# Minibinder variants against a HigA family antitoxin from Rhodospirillales

Target, HigA family addiction module antidote protein (possibly one domain of it): MTRPNIHPGELLTEEFLKPIGVTTDDLARGLKVPHETISAIVGGRRGVCVDTALRLSRYFGTSDRFWLEAQLCYDLEHARGQAHTIQSEVKPLNPAA

Starting design, an 87-residue minibinder: MPRLSPEDRRRAQRGRAMVADEIEQFKRTGRRETLARVARAAVRYLPPPAAELFRRKLRAIDAIPPERAGELPEALQRIADEFFAEQ

Co-folded model of the target and the binder:
Amino acid sequence: MTRPNIHPGELLTEEFLKPIGVTTDDLARGLKVPHETISAIVGGRRGVCVDTALRLSRYFGTSDRFWLEAQLCYDLEHARGQAHTIQSEVKPLNPAA
Amino acid sequence: MPRLSPEDRRRAQRGRAMVADEIEQFKRTGRRETLARVARAAVRYLPPPAAELFRRKLRAIDAIPPERAGELPEALQRIADEFFAEQ
């Protein structure tokens, strides 16, 4: 049984915003990004781009990699269904040995 | 220990990396609250039975007094090794 994919917005909402008591409005103002950017991330409709990821890292004091890696993990799991197609279409480079 | 699915194995590797990276960040910043939040976020990458046990272990980490905060990296690393190990 496959567990649901973990969107970065879920981590943001459940482990950062709710426990601290920061609203999406507060966060958008603190990050200097549009409210709809935060709302879409929280709602799982938009990923975290590099700029927003670095702003989140500075705001919450995480490592610079935290939000970037969360997004990467989500994207790789989301793309898992394409793995067979990619493997059939693209062959590994034949190494020089 | 039951054999993890490939997906659960990849998630465990992600959780391990999250904890390792944030331990290093904590050594630079001293931000204990952030370390705790990242540790709780990493729990989400574990299967539910292991996640429950990990949360319980994190309560022991929370009990470490401020004057012993220097113990947090090693204490959290031990828990992460236990729950995200591939031994």

Every outcome below reflects how a structure prediction model rates the variant's interface, so the structures and the binding changes alike are computed, not measured.

1. Design 1 combines three mutations: arginine 37 to aspartate, alanine 41 to isoleucine and alanine 60 to proline. In the starting design, Arg37 and Ala41 sit on the binder's second helix. Arg37 lies against the target's Phe16 and Ile20, and Ala41 against the target's Glu15 and Phe66. Ala60, on the third helix, has no steady contact with the target. The set is predicted to be strongly damaging, and the starting design remains the working design. The model finds no placement it trusts for this variant, so new contacts cannot be read. One likely factor is that aspartate brings a negative charge into a region that already holds the target's Glu15.

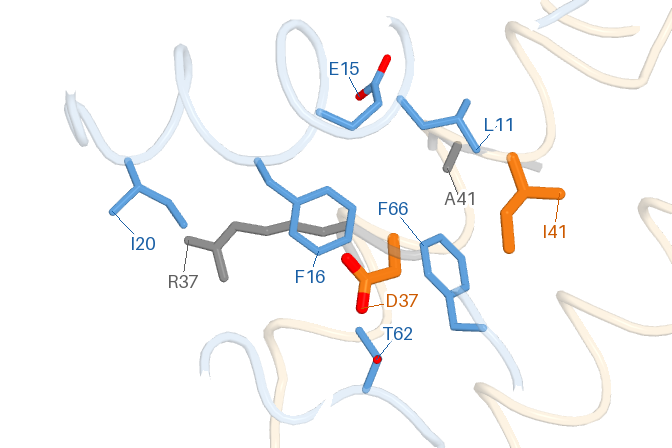
Arginine 37 to aspartate and alanine 41 to isoleucine, with the variant laid onto the earlier design's pose: old side chains gray, new ones orange, and target residues Leu11, Glu15, Phe16, Ile20, Thr62 and Phe66 blue. Each close-up shows one of several predicted models, with close polar atoms joined by dashes; the discussion ignores those that don't recur across predictions.

2. Design 2 changes arginine 10 to glutamine, arginine 14 to glycine and leucine 46 to phenylalanine. Arg10 and Arg14 are on the first helix, where Arg10 lies along the target's Arg80, a residue of the same charge, and Arg14 rests on the target's Cys73. Leu46, in a loop, uses its backbone to hydrogen-bond the target's Arg3. Together the mutations are predicted to be tolerated, with next to no change, and since they bring no gain they are not kept. Gln10 now hydrogen-bonds Arg80, Gly14 makes only slight contact with the target's Glu69 and Cys73, and Phe46 keeps the backbone bond. Relief of the like charges at Arg80 may offset the contact lost at position 14.

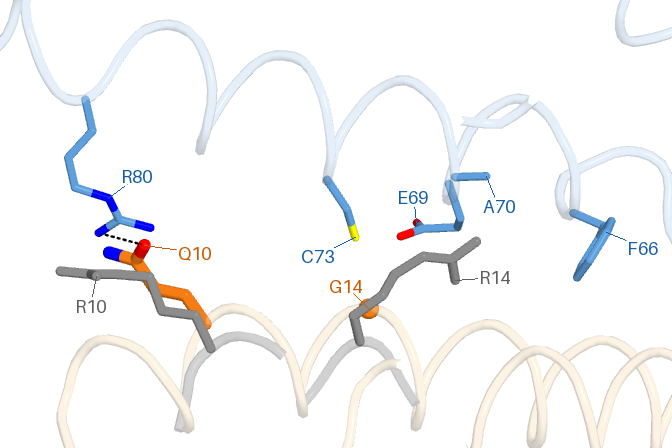
Arginine 14 to glycine and arginine 10 to glutamine, beside target residues Phe66, Glu69, Ala70, Cys73 and Arg80.

3. Design 3 carries methionine 18 to arginine, phenylalanine 26 to methionine and arginine 37 to alanine. Met18 is on the first helix, against the target's Phe66. Phe26, near the end of that helix, has no steady target contact, and Arg37 covers Phe16 and Ile20. The prediction is strongly damaging, so the starting design stays in place. Arg18 now lies against the target's Glu69 instead of Phe66, Met26 touches Gly61, and Ala37 reaches Phe16 but not Ile20. The binder's Asp8 also loses its salt bridge with the target's Arg3. Swapping a nonpolar side chain for a charged one beside Phe66 probably costs something, though the three mutations cannot be separated.

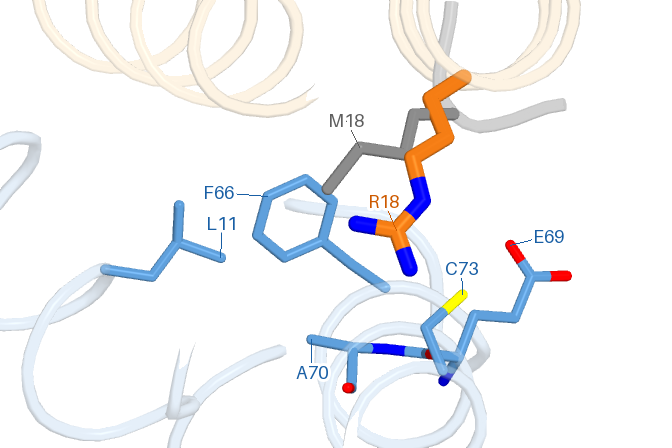
Methionine 18 to arginine, beside target residues Leu11, Phe66, Glu69, Ala70 and Cys73.

4. Design 4 pairs glutamine 25 to asparagine with threonine 34 to alanine. Gln25, on the first helix, hydrogen-bonds the target's backbone at Thr62 through its side chain and touches Thr62 and Ser63. Thr34, on the second helix, does the same to the backbone at Phe60 and rests on Gly61 and Thr62. This pair is predicted to be advantageous, and both mutations go into the new working design. Asn25 now bonds to the backbone of Gly61 and still touches Ser63, while Ala34 keeps its contacts with Gly61 and Thr62 but gives up the hydrogen bond. The smaller side chains may simply suit this tight stretch of the target better. Which of the two matters more is unknown.

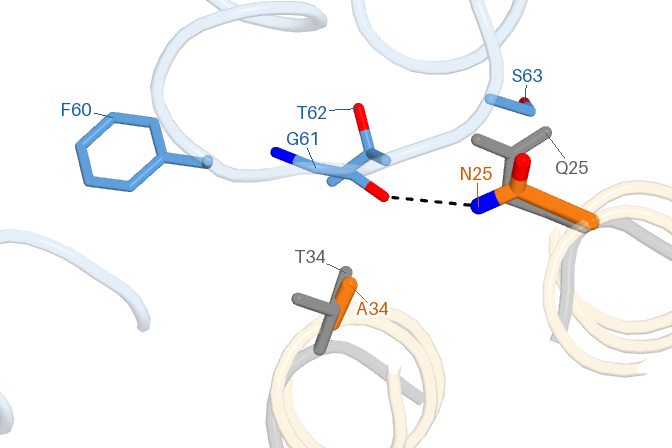
Glutamine 25 to asparagine and threonine 34 to alanine, beside target residues Phe60, Gly61, Thr62 and Ser63.

5. Design 5 puts methionine 18 to arginine, asparagine 25 to glutamine and arginine 37 to glutamate into the working design. Met18 now covers the target's Phe66, Glu69 and Ala70. Asn25 holds the backbone of Gly61 and touches Ser63. Arg37 lies on Phe16 and Ile20, and its side chain also hydrogen-bonds the backbone of Glu15. The model expects a strongly damaging effect, and design 4 remains the working design. No dependable placement emerges, so the contacts cannot explain the drop. Glutamate at position 37 would probably be repelled by the target's Glu15, but the other two mutations may contribute as much.

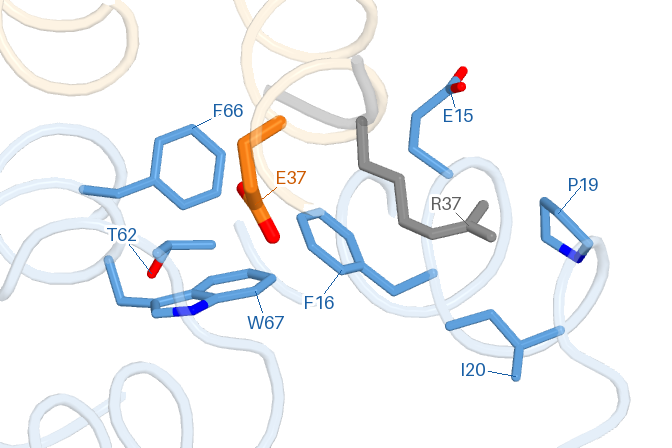
Arginine 37 to glutamate, with the variant laid onto the earlier design's pose, beside target residues Glu15, Phe16, Pro19, Ile20, Thr62, Phe66 and Trp67.

6. Design 6 changes glutamate 7 to aspartate, arginine 14 to tyrosine and tyrosine 45 to leucine. Glu7, early in the first helix, sits near the target's Glu77, which has the same charge. Arg14, further along that helix, lies on Leu72 and Cys73. Tyr45, at the end of the second helix, touches Ile6, Leu11 and Cys73. The trio is predicted to be advantageous, and all three mutations join the working design. Asp7 forms a salt bridge with the target's Arg80, although it remains close to Glu77. Tyr14 spreads over Glu69, Leu72, Cys73 and Leu76. Leu45 keeps only Ile6 but adds a backbone hydrogen bond to Arg3. The aromatic ring at position 14 probably suits this largely nonpolar patch better than a charged side chain, though the gain belongs to the set.

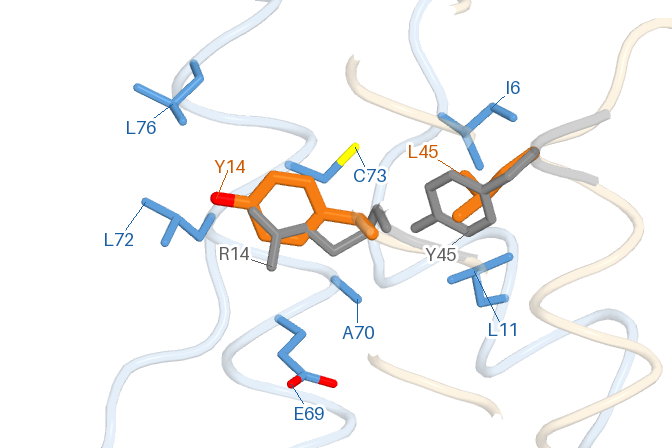
Arginine 14 to tyrosine and tyrosine 45 to leucine, beside target residues Ile6, Leu11, Glu69, Ala70, Leu72, Cys73 and Leu76.

7. Design 7 tests arginine 10 to tyrosine with glutamate 22 to aspartate, both on the first helix. In the working design Arg10 lies against the target's Cys73 and Leu76. Glu22 touches Thr62, and its side chain hydrogen-bonds the backbone of Ser63. The pair is predicted to be strongly damaging, and design 6 stays the working design. The pose is too uncertain to show what the new side chains do. Aspartate keeps the charge of glutamate but is shorter, so it may not reach Ser63 as well. Nothing here tells the two mutations apart.

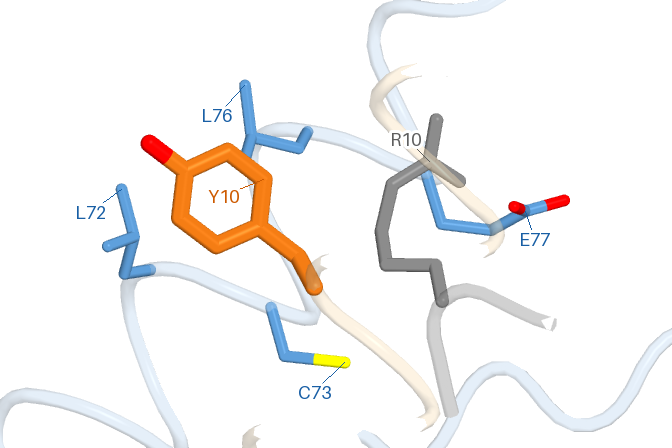
Arginine 10 to tyrosine, beside target residues Leu72, Cys73, Leu76 and Glu77.

8. Design 8 joins arginine 31 to lysine with alanine 34 to leucine. Arg31, in the loop between the first two helices, rests on the target's Gly61. Ala34, just inside the second helix, touches Gly61 and Thr62. A strongly damaging effect is predicted, and the mutations are dropped. Lys31 has no lasting contact with the target, while Leu34 touches the same two residues as alanine did. Elsewhere, the binder's Tyr14 loses Leu76, Met18 loses Glu69 and Asp21 loses its packing against Arg65. Leucine is bulkier than alanine and may push the helices slightly out of place, which would fit these scattered losses.

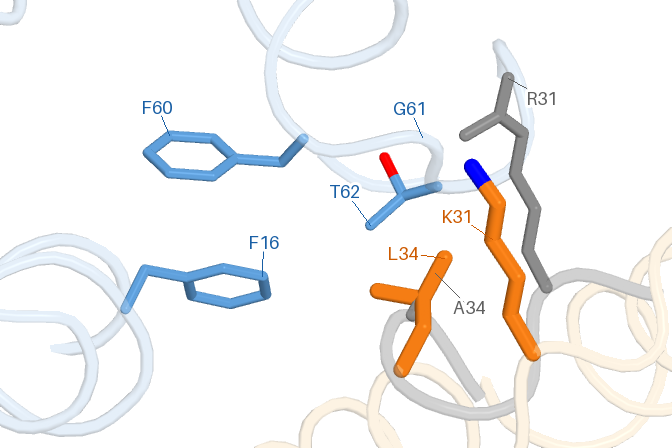
Alanine 34 to leucine and arginine 31 to lysine, beside target residues Phe16, Phe60, Gly61 and Thr62.

9. Design 9 makes two changes on the first helix: aspartate 7 to glutamate and methionine 18 to isoleucine. Asp7 is in a salt bridge with the target's Arg80 and also touches Glu77. Met18 covers Phe66, Glu69 and Ala70. The model rates the pair as strongly damaging, so the working design is unchanged. Glu7 has only loose contact with Thr2, Glu77 and Arg80, and the salt bridge is gone. Ile18 keeps Phe66 and Glu69 but loses Ala70, and the binder's Tyr14 shifts away from Leu72 and Leu76. The lost charge pairing at Arg80 is a plausible part of the cost, with the share due to isoleucine unknown.

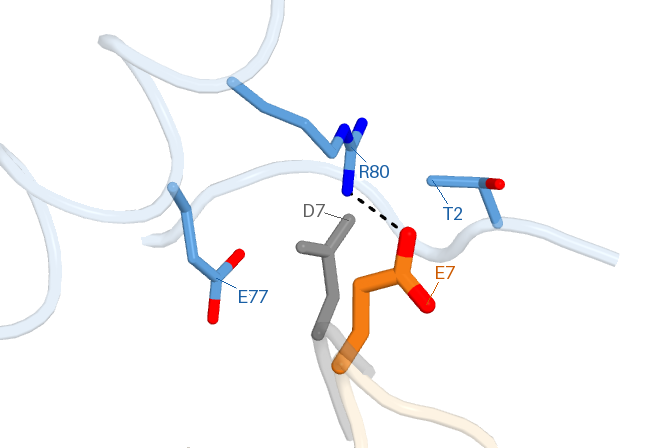
Aspartate 7 to glutamate, beside target residues Thr2, Glu77 and Arg80.

10. Design 10 replaces arginine 11 with glutamine and arginine 37 with tyrosine. Arg11, on the first helix, does several jobs: it forms a salt bridge with the target's Glu77, hydrogen-bonds the backbone of Pro4 and lies against Arg3 and Ile6. Arg37 covers Phe16 and Ile20 from the second helix. Predicted binding suffers badly, a strongly damaging result, and design 6 is retained. The variant has no trustworthy pose to compare. Glutamine is uncharged and cannot form the salt bridge with Glu77, which probably hurts, but tyrosine 37 may share the blame.

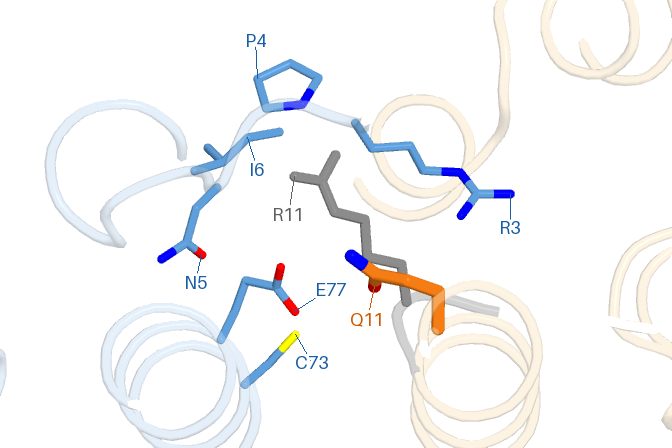
Arginine 11 to glutamine, beside target residues Arg3, Pro4, Asn5, Ile6, Cys73 and Glu77.

11. Design 11 alters two positions on the second helix, arginine 37 to histidine and alanine 41 to glycine. Arg37 lies on the target's Phe16 and Ile20, and Ala41 sits among Leu11, Glu15 and Phe66. The pair is predicted to be damaging, though less severely than design 10, and is not kept. His37 holds on to Phe16 and Ile20, and its side chain gains a hydrogen bond to the backbone of Glu15. Gly41 makes only faint contact with Leu11 and Glu15 and none with Phe66. Since the contacts at position 37 survive, the missing methyl group at position 41 is the likelier cause, but this is not proven.

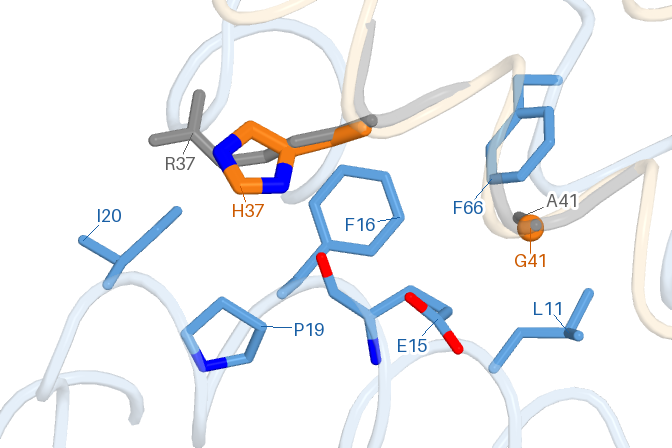
Arginine 37 to histidine and alanine 41 to glycine, beside target residues Leu11, Glu15, Phe16, Pro19, Ile20 and Phe66.

12. Design 12 brings in methionine 18 to tryptophan and leucine 45 to aspartate. Met18 packs against the target's Phe66, Glu69 and Ala70. Leu45 touches Ile6, and its backbone hydrogen-bonds Arg3. The outcome is predicted to be strongly damaging, which leaves design 6 as the working design. The model cannot place this variant reliably. Tryptophan is nonpolar like methionine but much larger, so it may not fit between the first helix and the target. Aspartate beside the nonpolar Ile6 could be just as costly.

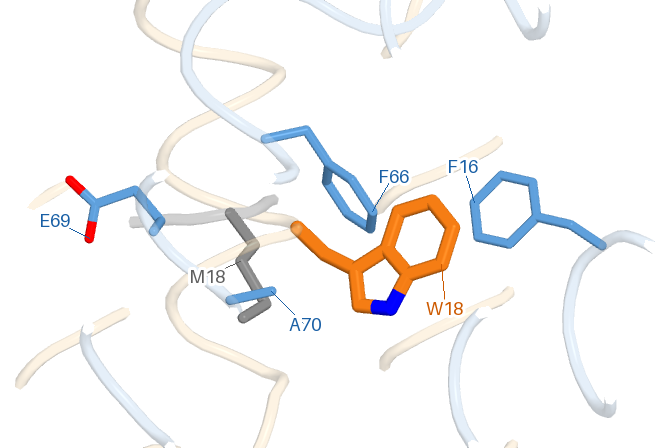
Methionine 18 to tryptophan, beside target residues Phe16, Phe66, Glu69 and Ala70.

13. Design 13 has tyrosine 14 to phenylalanine, arginine 40 to lysine and proline 47 to arginine. Tyr14 spans the target's Glu69, Leu72, Cys73 and Leu76. Arg40, on the second helix, forms a salt bridge with Glu15, and Pro47, in the loop that follows, only grazes Arg3. As a set, they are predicted to be damaging, and none is kept. Phe14 touches Glu69, Ala70 and Cys73 but no longer Leu72 or Leu76. Lys40 has only a weak contact with Glu15, without the salt bridge. Arg47 lies directly on Arg3, where two positive charges meet, a likely penalty among several possible ones.

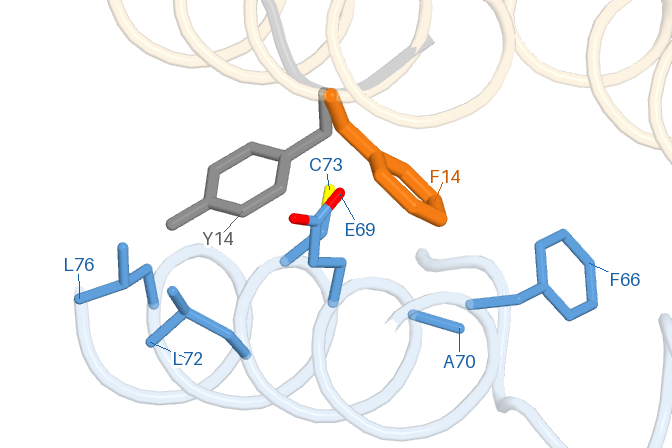
Tyrosine 14 to phenylalanine, beside target residues Phe66, Glu69, Ala70, Leu72, Cys73 and Leu76.

14. Design 14 combines aspartate 8 to proline and alanine 17 to tyrosine, both on the first helix. Asp8 forms a salt bridge with the target's Arg3, while Ala17 has just a marginal contact with Glu69. These mutations are predicted to be strongly damaging, and the working design does not change. Pro8 has no steady contact with the target, and Tyr17 gains nothing over alanine at Glu69. The binder's Asp7 also moves off Glu77. With Asp8 gone, Arg3 loses a negative partner, and the binder's Arg44 and Arg55 now lie near it with the same charge. That loss of pairing is the most direct explanation available.

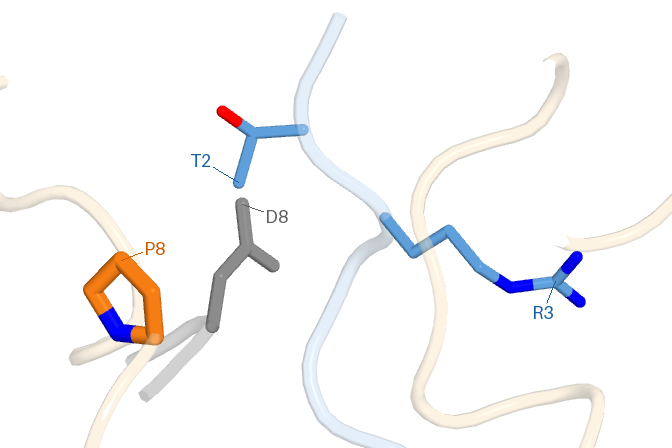
Aspartate 8 to proline, beside target residues Thr2 and Arg3.

15. Design 15 introduces asparagine at three places: arginine 11, arginine 40 and alanine 41. Arg11 pairs with the target's Glu77, hydrogen-bonds the backbone of Pro4 and touches Arg3 and Ile6. Arg40 pairs with Glu15, and Ala41 nestles against Leu11, Glu15 and Phe66. The triple change is predicted to be strongly damaging, and design 6 carries on. Its pose is unresolved. Asparagine has no charge, so both salt bridges would be lost at once, which fits the size of the drop. The effect of a polar side chain at position 41 cannot be judged separately.

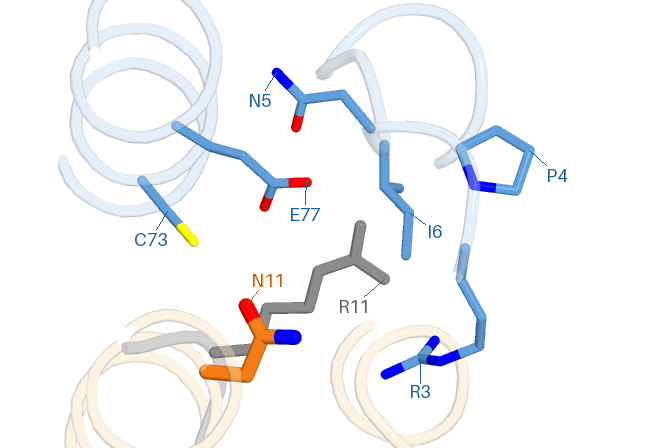
Arginine 11 to asparagine, with the variant laid onto the earlier design's pose, beside target residues Arg3, Pro4, Asn5, Ile6, Cys73 and Glu77.

16. Design 16 changes tyrosine 14 to arginine, methionine 18 to leucine and asparagine 25 to glutamine, all on the first helix. Tyr14 covers Glu69, Leu72, Cys73 and Leu76 on the target, Met18 covers Phe66, Glu69 and Ala70, and Asn25 bonds to the backbone of Gly61 and touches Ser63. Strong damage is predicted, and the mutations are set aside. Arg14 touches only Cys73, Leu18 loses Ala70, and Gln25 rests on Thr62 and Ser63 without the hydrogen bond. The binder's Asp8 also loses its salt bridge with Arg3. A charged side chain probably suits the nonpolar patch around Leu72 and Leu76 less well than tyrosine does, but all three positions lose contacts.

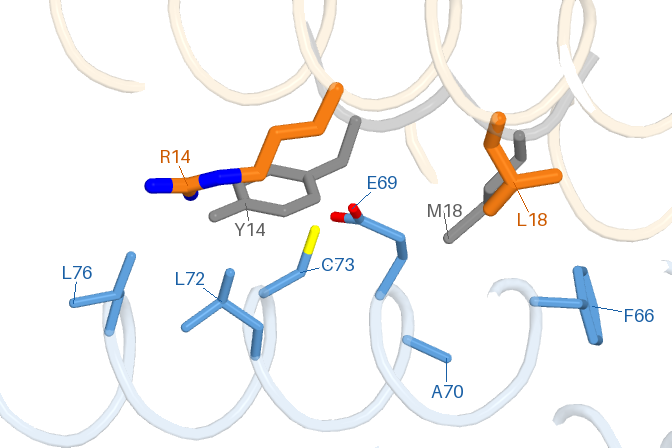
Tyrosine 14 to arginine and methionine 18 to leucine, beside target residues Phe66, Glu69, Ala70, Leu72, Cys73 and Leu76.

17. Design 17 places tyrosine at two positions of the second helix, valine 38 and arginine 40. Val38 fits against the target's Thr62 and Phe66, and Arg40 forms its salt bridge with Glu15. The double mutation is predicted to be strongly damaging, so design 6 remains the reference. No reliable contacts can be listed for either tyrosine. At position 40 the positive charge facing Glu15 is gone, a probable cost, and the much larger side chain at position 38 may add to it.

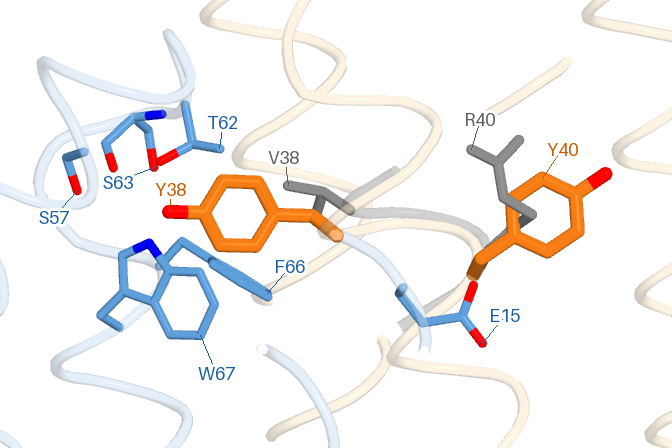
Valine 38 to tyrosine and arginine 40 to tyrosine, with the variant laid onto the earlier design's pose, beside target residues Glu15, Ser57, Thr62, Ser63, Phe66 and Trp67.

18. Design 18 takes aspartate 7 to glutamate and arginine 40 to histidine. Asp7 pairs with the target's Arg80 and touches Glu77, and Arg40 pairs with Glu15. This combination is predicted to be strongly damaging, and neither mutation is adopted. The model gives no settled pose. Histidine is mostly uncharged near neutral pH, so it likely makes a weaker partner for Glu15 than arginine. How much glutamate 7 adds to the loss is open.

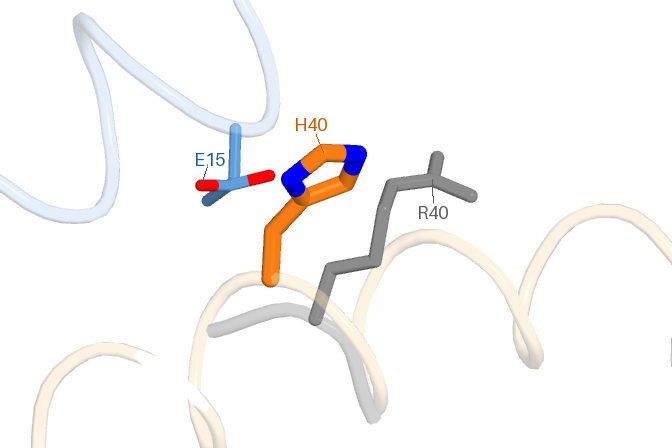
Arginine 40 to histidine, with the variant laid onto the earlier design's pose, beside target residue Glu15.

19. Design 19 sets aspartate 7 to glycine, aspartate 21 to glutamine and arginine 31 to isoleucine. Asp7 is paired with the target's Arg80. Asp21, midway along the first helix, forms a salt bridge with Arg65 while lying close to Glu69, and Arg31 rests on Gly61. The set is predicted to be strongly damaging, and the working design stands. Gly7 has no steady contact with the target, and Ile31 has little. Gln21 does well by comparison, with hydrogen bonds to Ser63, Arg65 and Glu69. The binder's Arg11 also lets go of Ile6 and the backbone of Pro4. Glycine has no side chain to pair with Arg80, which is a likely part of the loss.

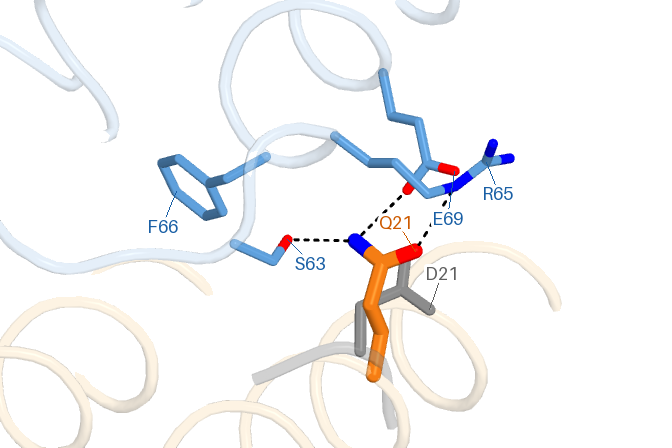
Aspartate 21 to glutamine, beside target residues Ser63, Arg65, Phe66 and Glu69.

The overall best is design 6, predicted to be far better than the starting design. It carries five mutations: glutamate 7 to aspartate, arginine 14 to tyrosine, glutamine 25 to asparagine, threonine 34 to alanine and tyrosine 45 to leucine.

Best design: MPRLSPDDRRRAQYGRAMVADEIENFKRTGRREALARVARAAVRLLPPPAAELFRRKLRAIDAIPPERAGELPEALQRIADEFFAEQ

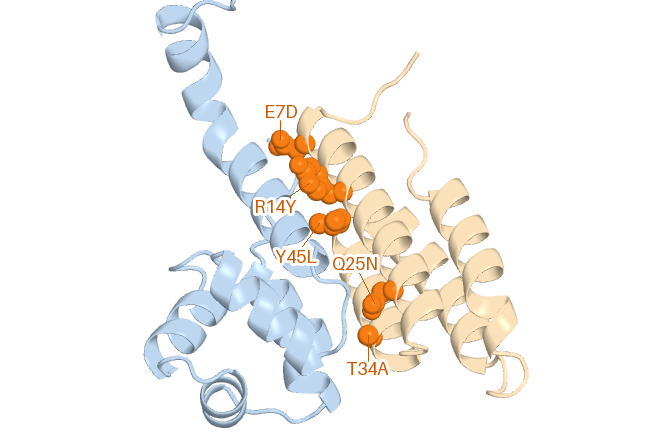
The whole final complex, with the target pale blue, the binder pale orange and the side chains that differ from the start shown as orange spheres.

What this target wants from a binder, as far as the predictions go, is a nonpolar core framed by well-placed charges. Since every design changed at least two positions, each lesson about a single residue is provisional.

The core lies along the first helix. Position 14 favors tyrosine, which spreads over the target's Leu72, Cys73 and Leu76; phenylalanine and arginine both appear in poorer sets. Position 18 favors methionine against Phe66 and Ala70, since arginine, isoleucine, leucine and tryptophan all come with large predicted losses. On the second helix, position 41 favors alanine, small but not absent, over glycine, asparagine or isoleucine. Position 38 holds valine, and the one larger replacement tried there fares badly.

Around the core, charges need the right partner. The predictions favor aspartate at position 7 for Arg80, aspartate at position 8 for Arg3, arginine at position 11 for Glu77 and arginine at position 40 for Glu15. Near substitutes, such as glutamate at position 7 or lysine at position 40, do not keep these pairings where a pose can be read. Arginine 37, lying on Phe16 and Ile20, also outranks every replacement tried, including both acids.

Near Gly61 and Thr62 the predictions favor small side chains, asparagine at position 25 and alanine at position 34. Position 10 is less clear, as glutamine is tolerated in one background while tyrosine falls in a failing pair in another.

The things to avoid are acids near Glu15, added positive charge near Arg3, charged side chains against the nonpolar patch, and bulk where the helices sit close to the target.